# Editing a minibinder against a bacterial thioredoxin domain-containing protein

Our target is a bacterial thioredoxin domain-containing protein: MIKEITNTDYKETIAATPAGVCIVFKELCPHCKNMEKVLEKFGQLMPAAVLLGLDIQKNPDAAKALGAERAPTVCVIKDGAVRRTKTGLMNPKELLALYQMG

We start from this 68-residue minibinder: MKLVRELMELMGVSERTQRRVIRILMAGGSDAERRVRRALRRLEPKLSPFQVNNIVALAMKEAREEMQ

Predicted complex (target, then binder):
């Protein structure tokens, strides 16, 4: 289950996240819908991962702070900080590889 | 045990190690988690602690669900 975060709570939520991913998304975005399905599969494989979502249109300040200029962008979180971002589509194997990098 | 098998495959765990992990999980017991973790660390030393922890978490979740 993907928990939505906002301009007002993203700092606290990310800081409290030992390991997870955040998708930066927007409405009416087919690539974003595809990535939501990828995150759901990823969550099945990685039940300890925290899954977060951020609407870039409603939360432009948070998106900028996370380094996301466009949707979809995935942000990998470890030890309460964003460690990597990647814009565009990826499959579950590619997301897993991004998540497990150093 | 479909998901944990898939995860181990994606992480490059050998088929032999996968079979060993599945056998431990199917046998069950209160020490299954410890035995899976030890097997992964011994037989797949290139897996990071993070990777081992994630495989174990999924393994125990899936085993629990199959008992229901």

Let's look at the site. Helices 1 and 4 of the binder lie against a hydrophobic patch formed by the target's Leu45, Met46, Pro47 and Leu96. Around it, the target offers more polar side chains, including Lys41, Gln44, Tyr99 and Gln100. Every structure here is computed, and every outcome is a prediction from a modeled interface, not a measurement.

## 1. N54Q

We begin on binder helix 4, where Asn54 rests against the target's Met46. With glutamine, the candidate is far less likely to bind, by the model. No reliable pose emerges, so contacts cannot tell us why one extra methylene hurts in this setting.

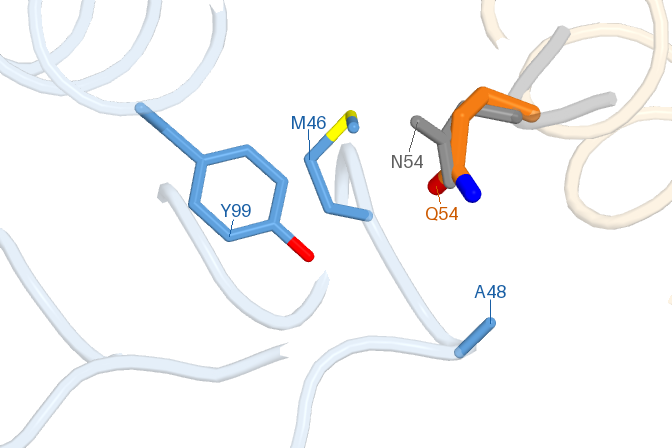
N54Q, with the old side chain gray, the new one orange, and target Met46, Ala48 and Tyr99 blue. Only one of the repeated predictions is pictured each time, with dashes for its possible hydrogen bonds; the text counts only contacts that most of the models share.

## 2. E6Y

On binder helix 1, Glu6 forms a salt bridge with target Lys41 and touches Leu45. Tyrosine is predicted to destabilize the complex. It keeps the leucine contact, so the lost charge pair is the likely cost.

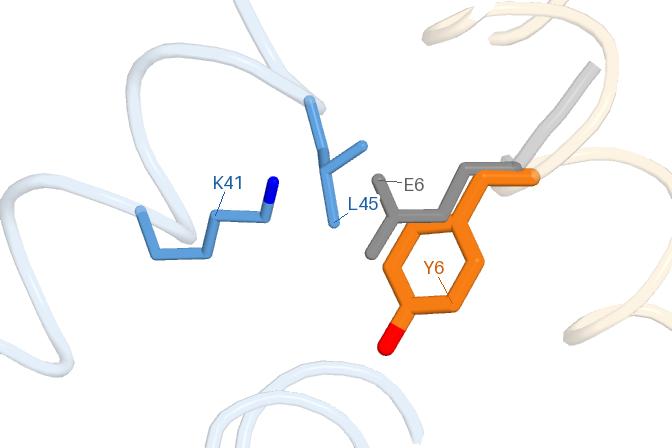
E6Y beside target Lys41 and Leu45.

## 3. L58A

The binder's Leu58, on helix 4, covers target Leu45 and Pro47. Trimming it makes binding much less likely, by the model. Alanine reaches only Pro47, and although binder Met11 picks up target Met46, that apparently cannot replace the lost hydrophobic cover.

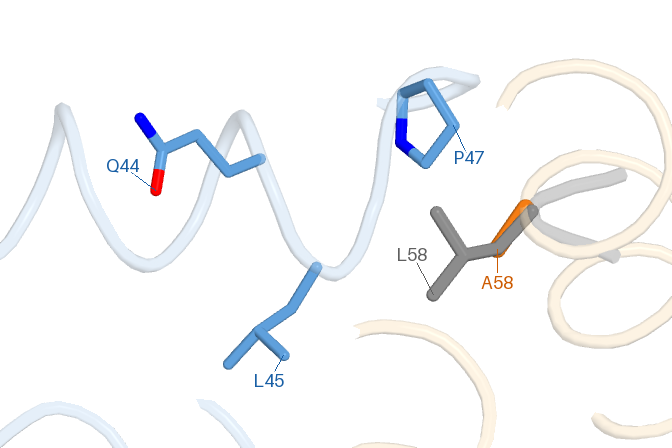
L58A with target Gln44, Leu45 and Pro47.

## 4. N54W

Back to binder Asn54 and its contact with target Met46. Tryptophan is predicted to stabilize the complex, and this becomes the running best.

The new residue spreads across target Phe42, Met46, Leu96 and Gln100 and hydrogen-bonds to the backbone of Leu45. That probably outweighs the contacts given up by binder Leu7 and Phe50.

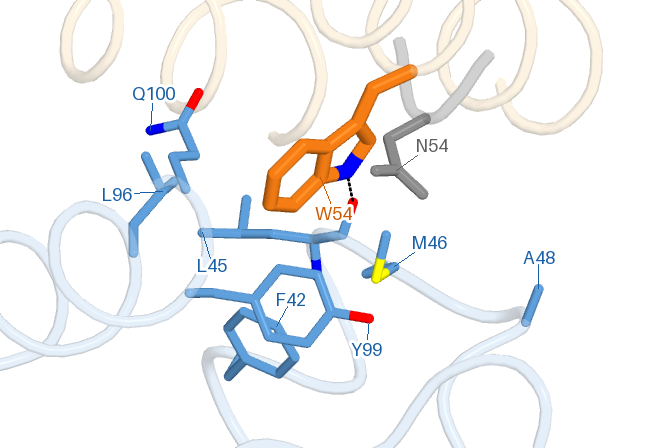
N54W among target Phe42, Leu45, Met46, Leu96 and Gln100.

## 5. W54M

Now methionine replaces that tryptophan, with its broad contacts and hydrogen bond. The prediction is a strongly destabilized complex. Methionine touches just target Met46 and Leu96 and makes no such bond, suggesting that hydrophobicity alone is no substitute for the ring.

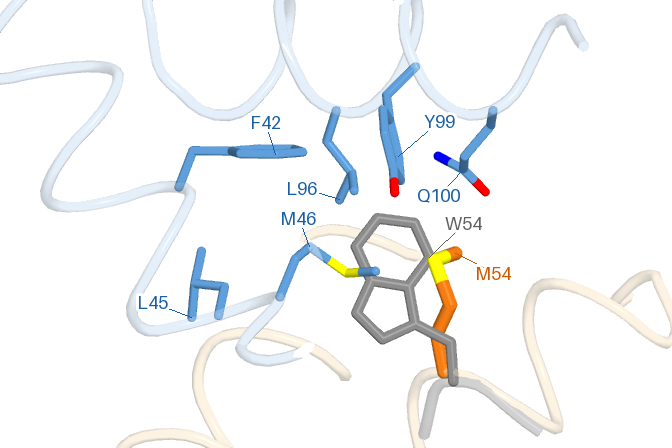
W54M facing target Phe42, Met46 and Leu96.

## 6. Q51M

In the running best, Gln51 on helix 4 hydrogen-bonds to target Gln100. With methionine there, the model finds binding far less likely. Met51 still touches Gln100, but the bond disappears and binder Trp54 loses its own Gln100 contact. Both losses may matter in this tryptophan-bearing design.

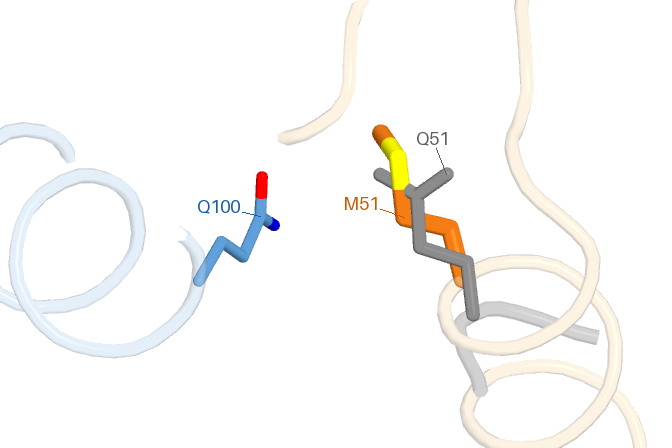
Q51M next to target Gln100.

## 7. R37M + L47I + Q51M

Binder Arg37, on helix 3, and Leu47, in a loop, have no lasting target contact, while Gln51 has its bond to target Gln100. Together, these edits are predicted to destabilize the complex greatly.

Met37 stays clear of the target, Ile47 grazes its Gln100, and Met51 meets its Met46 and Gln100. Binder Trp54 gains target Ala19 and Ala48 but loses Phe42 and the backbone bond. Perhaps Met51 and Trp54 compete for room, though we cannot blame any single edit.

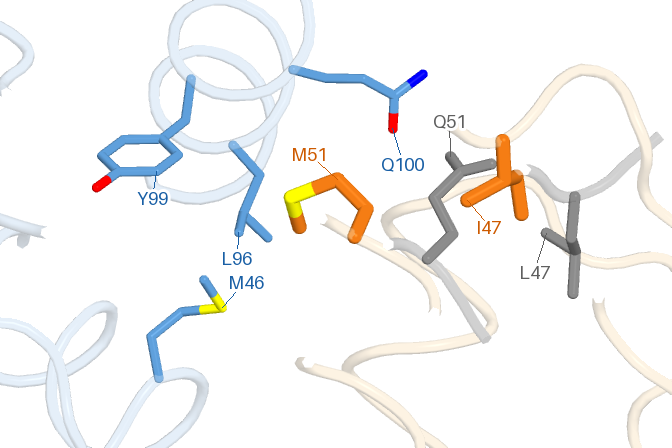
Q51M and L47I with target Met46, Leu96, Tyr99 and Gln100.

## 8. A57I

Ala57, on binder helix 4, makes no consistent contact with the target. By the model, isoleucine leaves this candidate much less likely to bind. Its placement is uncertain, so crowding with Trp54, one helical turn away, is only a guess.

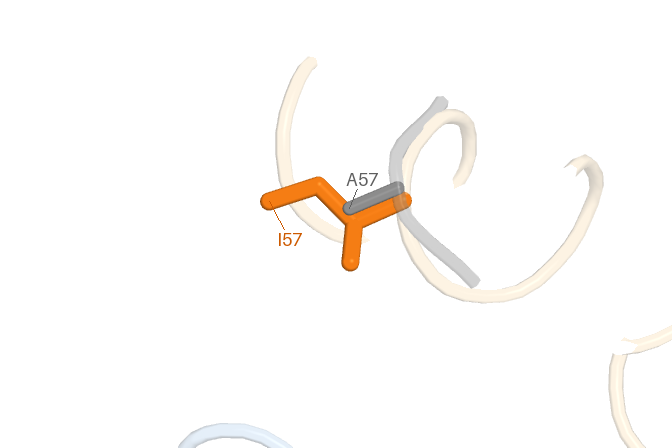
A57I, with no target residue near enough to draw.

## 9. W54R

What about arginine for binder Trp54, whose partners include target Phe42, Met46 and Leu96? It is predicted to destabilize the complex severely. There is no trustworthy pose, but burying a charge among those nonpolar groups is plausibly expensive.

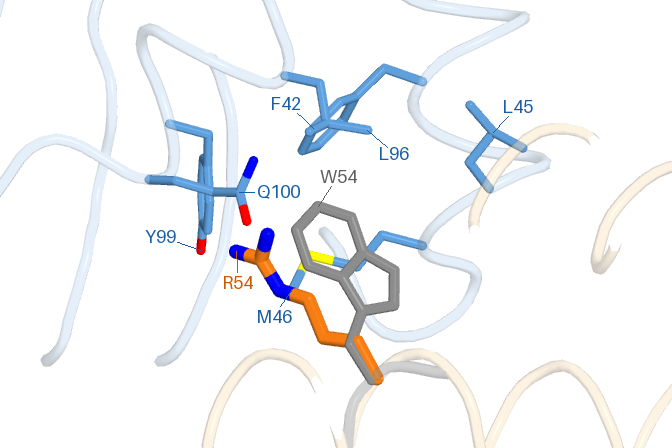
W54R, overlaid on the earlier pose, with target Phe42, Met46 and Leu96.

## 10. L3Y + L7Y + K61Y

The binder's Leu3 and Leu7 on helix 1 and Lys61 on helix 4 touch target Gln44, Leu45 and Pro47, respectively. With three tyrosines, binding is far less likely, by the model, which settles on no clear arrangement. The rings may be too bulky, but we cannot separate their effects.

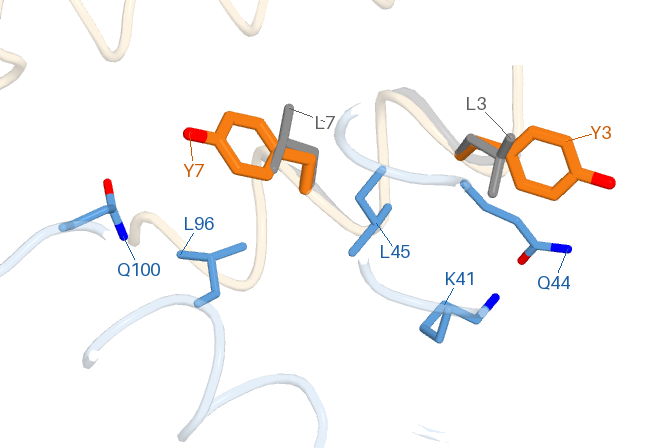
L7Y and L3Y, overlaid on the earlier pose, near target Gln44, Leu45 and Leu96.

## 11. L47I + Q51M + W54Q

Recall that binder Leu47 has no steady partner, Gln51 bonds to target Gln100, and Trp54 spans the hydrophobic patch. This combination is predicted to stabilize the complex greatly, and we carry all three edits forward as the running best.

Ile47 brushes target Gln100, Met51 lies against target Met46 and Gln100, and Gln54 touches Met46. Elsewhere, binder Leu3 gains target Leu45, binder Leu7 regains target Met46, and the backbone of binder Ser48 hydrogen-bonds to target Gln100.

Notice that Gln54 and Met51 each fare badly as single edits. One reading is that a slimmer residue at 54 lets methionine settle in, while methionine supplies nonpolar contact that glutamine lacks. The credit belongs to the set.

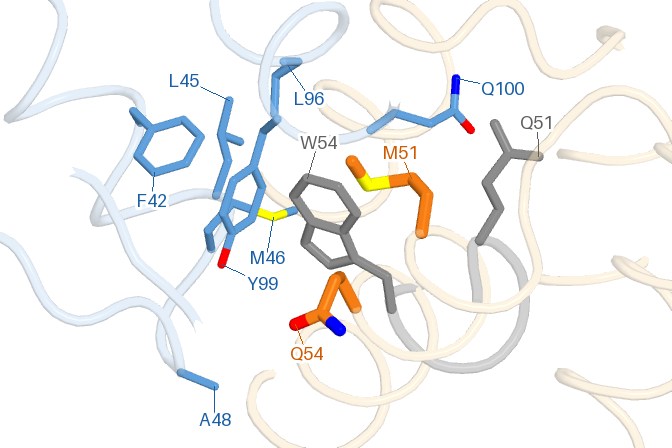
W54Q and Q51M among target Phe42, Met46, Leu96 and Gln100.

## 12. L7I

Binder Leu7 now nestles among target Leu45, Met46 and Leu96. Its isomer makes the candidate far less likely to bind, by the model. Isoleucine keeps all three partners, while binder Leu3 loses target Leu45. Branching nearer the backbone may disturb the fit, though the contacts hardly explain so large a drop.

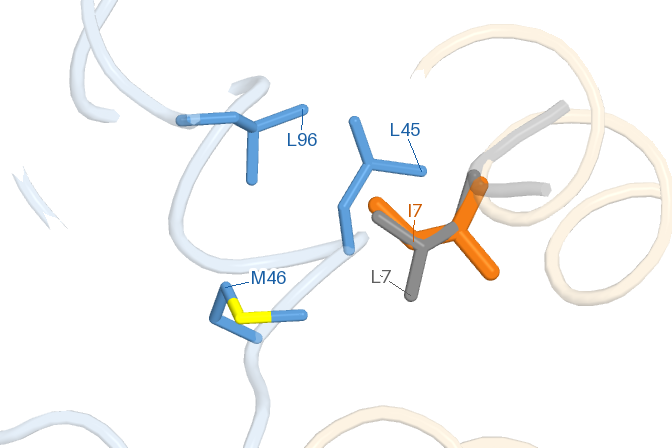
L7I against target Leu45, Met46 and Leu96.

## 13. K61R

Farther along helix 4, binder Lys61 leans on target Pro47. Arginine leaves predicted stability about unchanged. It touches the same proline, presumably because either long side chain can offer its methylenes to the ring.

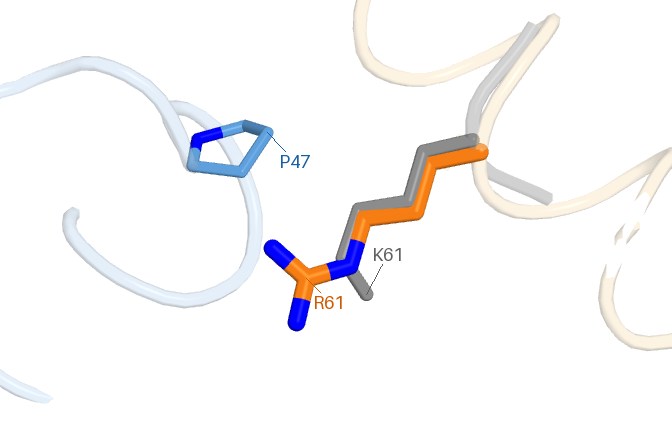
K61R beside target Pro47.

## 14. E6I

We return to binder Glu6, still salt-bridged to target Lys41 and touching Leu45. The isoleucine candidate is less likely to bind, by the model. As with tyrosine, only the leucine contact survives, which again points to the value of the negative charge.

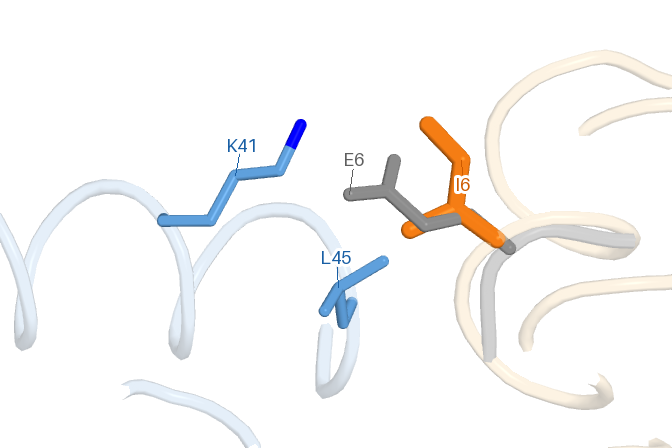
E6I with target Lys41 and Leu45.

## 15. L7D

Here aspartate takes the place of binder Leu7, amid target Leu45, Met46 and Leu96. We see a large predicted destabilization, with no dependable pose. A short, charged side chain would probably give up water here without finding a polar partner.

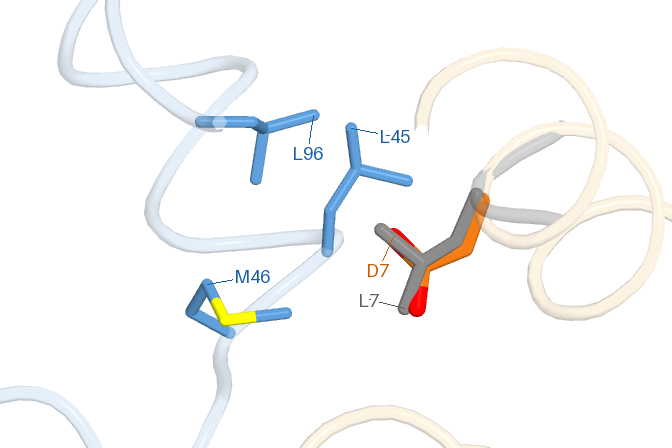
L7D, overlaid on the earlier pose, facing target Leu45, Met46 and Leu96.

## 16. E6Q + L10S + S48D

On binder helix 1, Glu6 pairs with target Lys41 and Leu10 touches target Leu96. In the binder's loop, Ser48 hydrogen-bonds to target Gln100. Changing all three makes binding much less likely, by the model.

The binder shifts: its Gln6 bonds to target Arg84, its Ser10 meets target Arg84 and Thr85, and its Asp48 touches target Ala65. Binder Leu3 and Leu7 both leave target Leu45. Removing several anchors at once probably dislodges the helix from the patch.

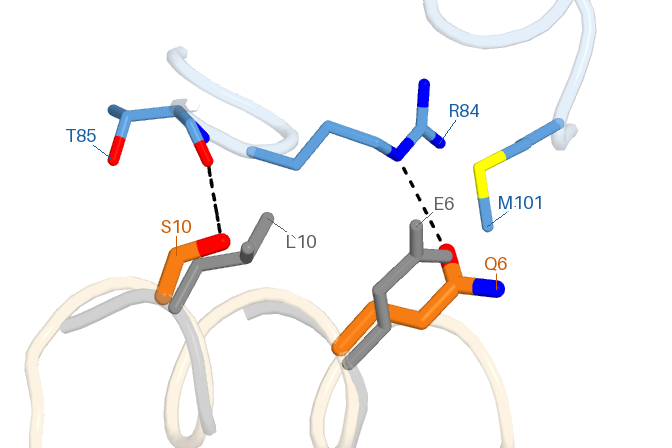
L10S and E6Q, with the old binder overlaid on the new pose, near target Arg84, Thr85 and Met101.

## 17. A57I

Binder Ala57 still has no steady target contact, but the design now carries Ile47, Met51 and Gln54. This time isoleucine is predicted to stabilize the complex, and it joins the running best.

Ile57 reaches target Ala48, and binder Met51 adds target Tyr99. Compare candidate 8: the same edit has the opposite outcome, possibly because glutamine at 54 leaves room that tryptophan does not.

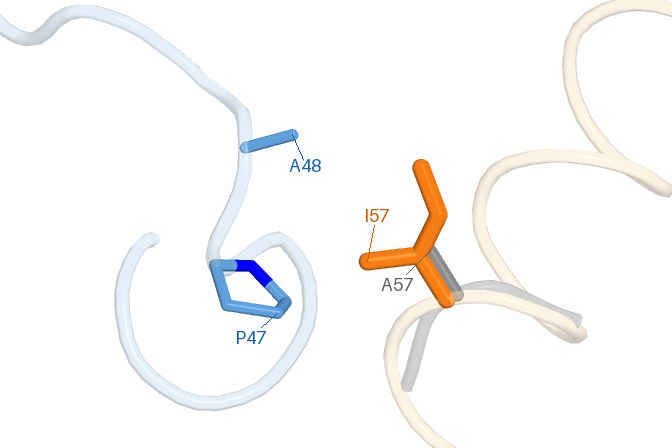
A57I alongside target Pro47 and Ala48.

## 18. L7W

Now tryptophan replaces binder Leu7, in its seat against target Leu45, Met46 and Leu96. The edit is predicted to destabilize the complex sharply. The model cannot place this candidate with confidence, and the ring may simply be too large for the space.

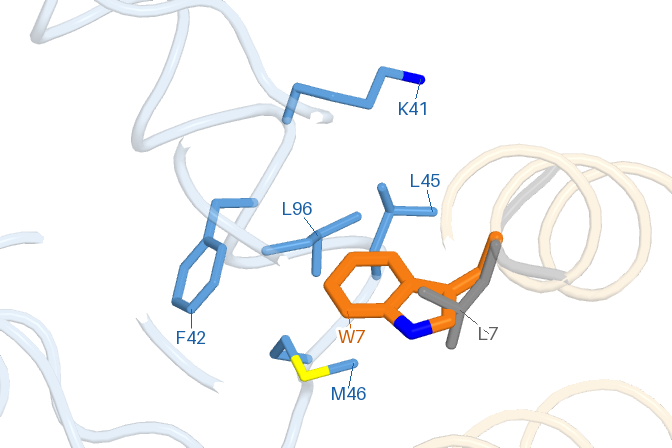
L7W, overlaid on the earlier pose, among target Phe42, Leu45, Met46 and Leu96.

## What this target wants

The best design overall is candidate 17, carrying L47I + Q51M + N54Q + A57I relative to the start: MKLVRELMELMGVSERTQRRVIRILMAGGSDAERRVRRALRRLEPKISPFMVNQIVILAMKEAREEMQ

By the model, it is far more likely to bind than the starting design, and its interface is predicted with confidence.

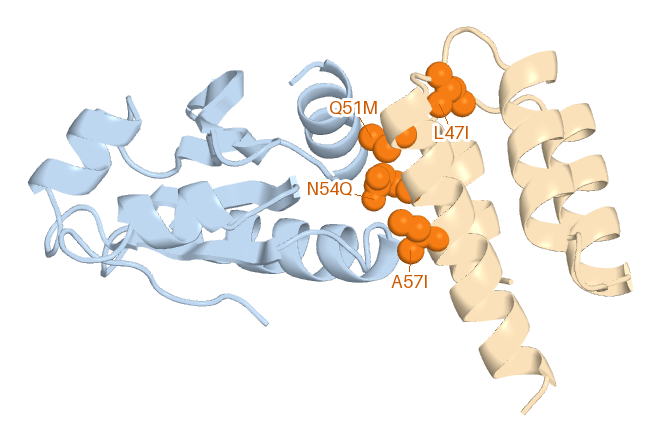
The final complex, with the target pale blue, the binder pale orange, and side chains that differ from the start as orange spheres.

So what do the predictions favor? First, closely fitted hydrophobic cover for the target's Leu45, Met46, Pro47 and Leu96. Keep leucine at binder positions 7 and 58, supported by Leu3, Leu10 and Met11. Beside that cover, they favor glutamate at binder position 6, opposite target Lys41, while either lysine or arginine serves at 61.

Second, they favor Ile47, Met51 and Gln54 as a set on the binder, with Ser48 hydrogen-bonding to target Gln100. In that setting, isoleucine at 57 extends the interface to target Ala48.

On the binder, the predictions argue against charge, large rings or beta-branching at 7, shrinking 58 to alanine, losing the charge at 6, and arginine at 54. And they suggest choosing 51, 54 and 57 together, because a side chain that hurts with one set of neighbors can help with another.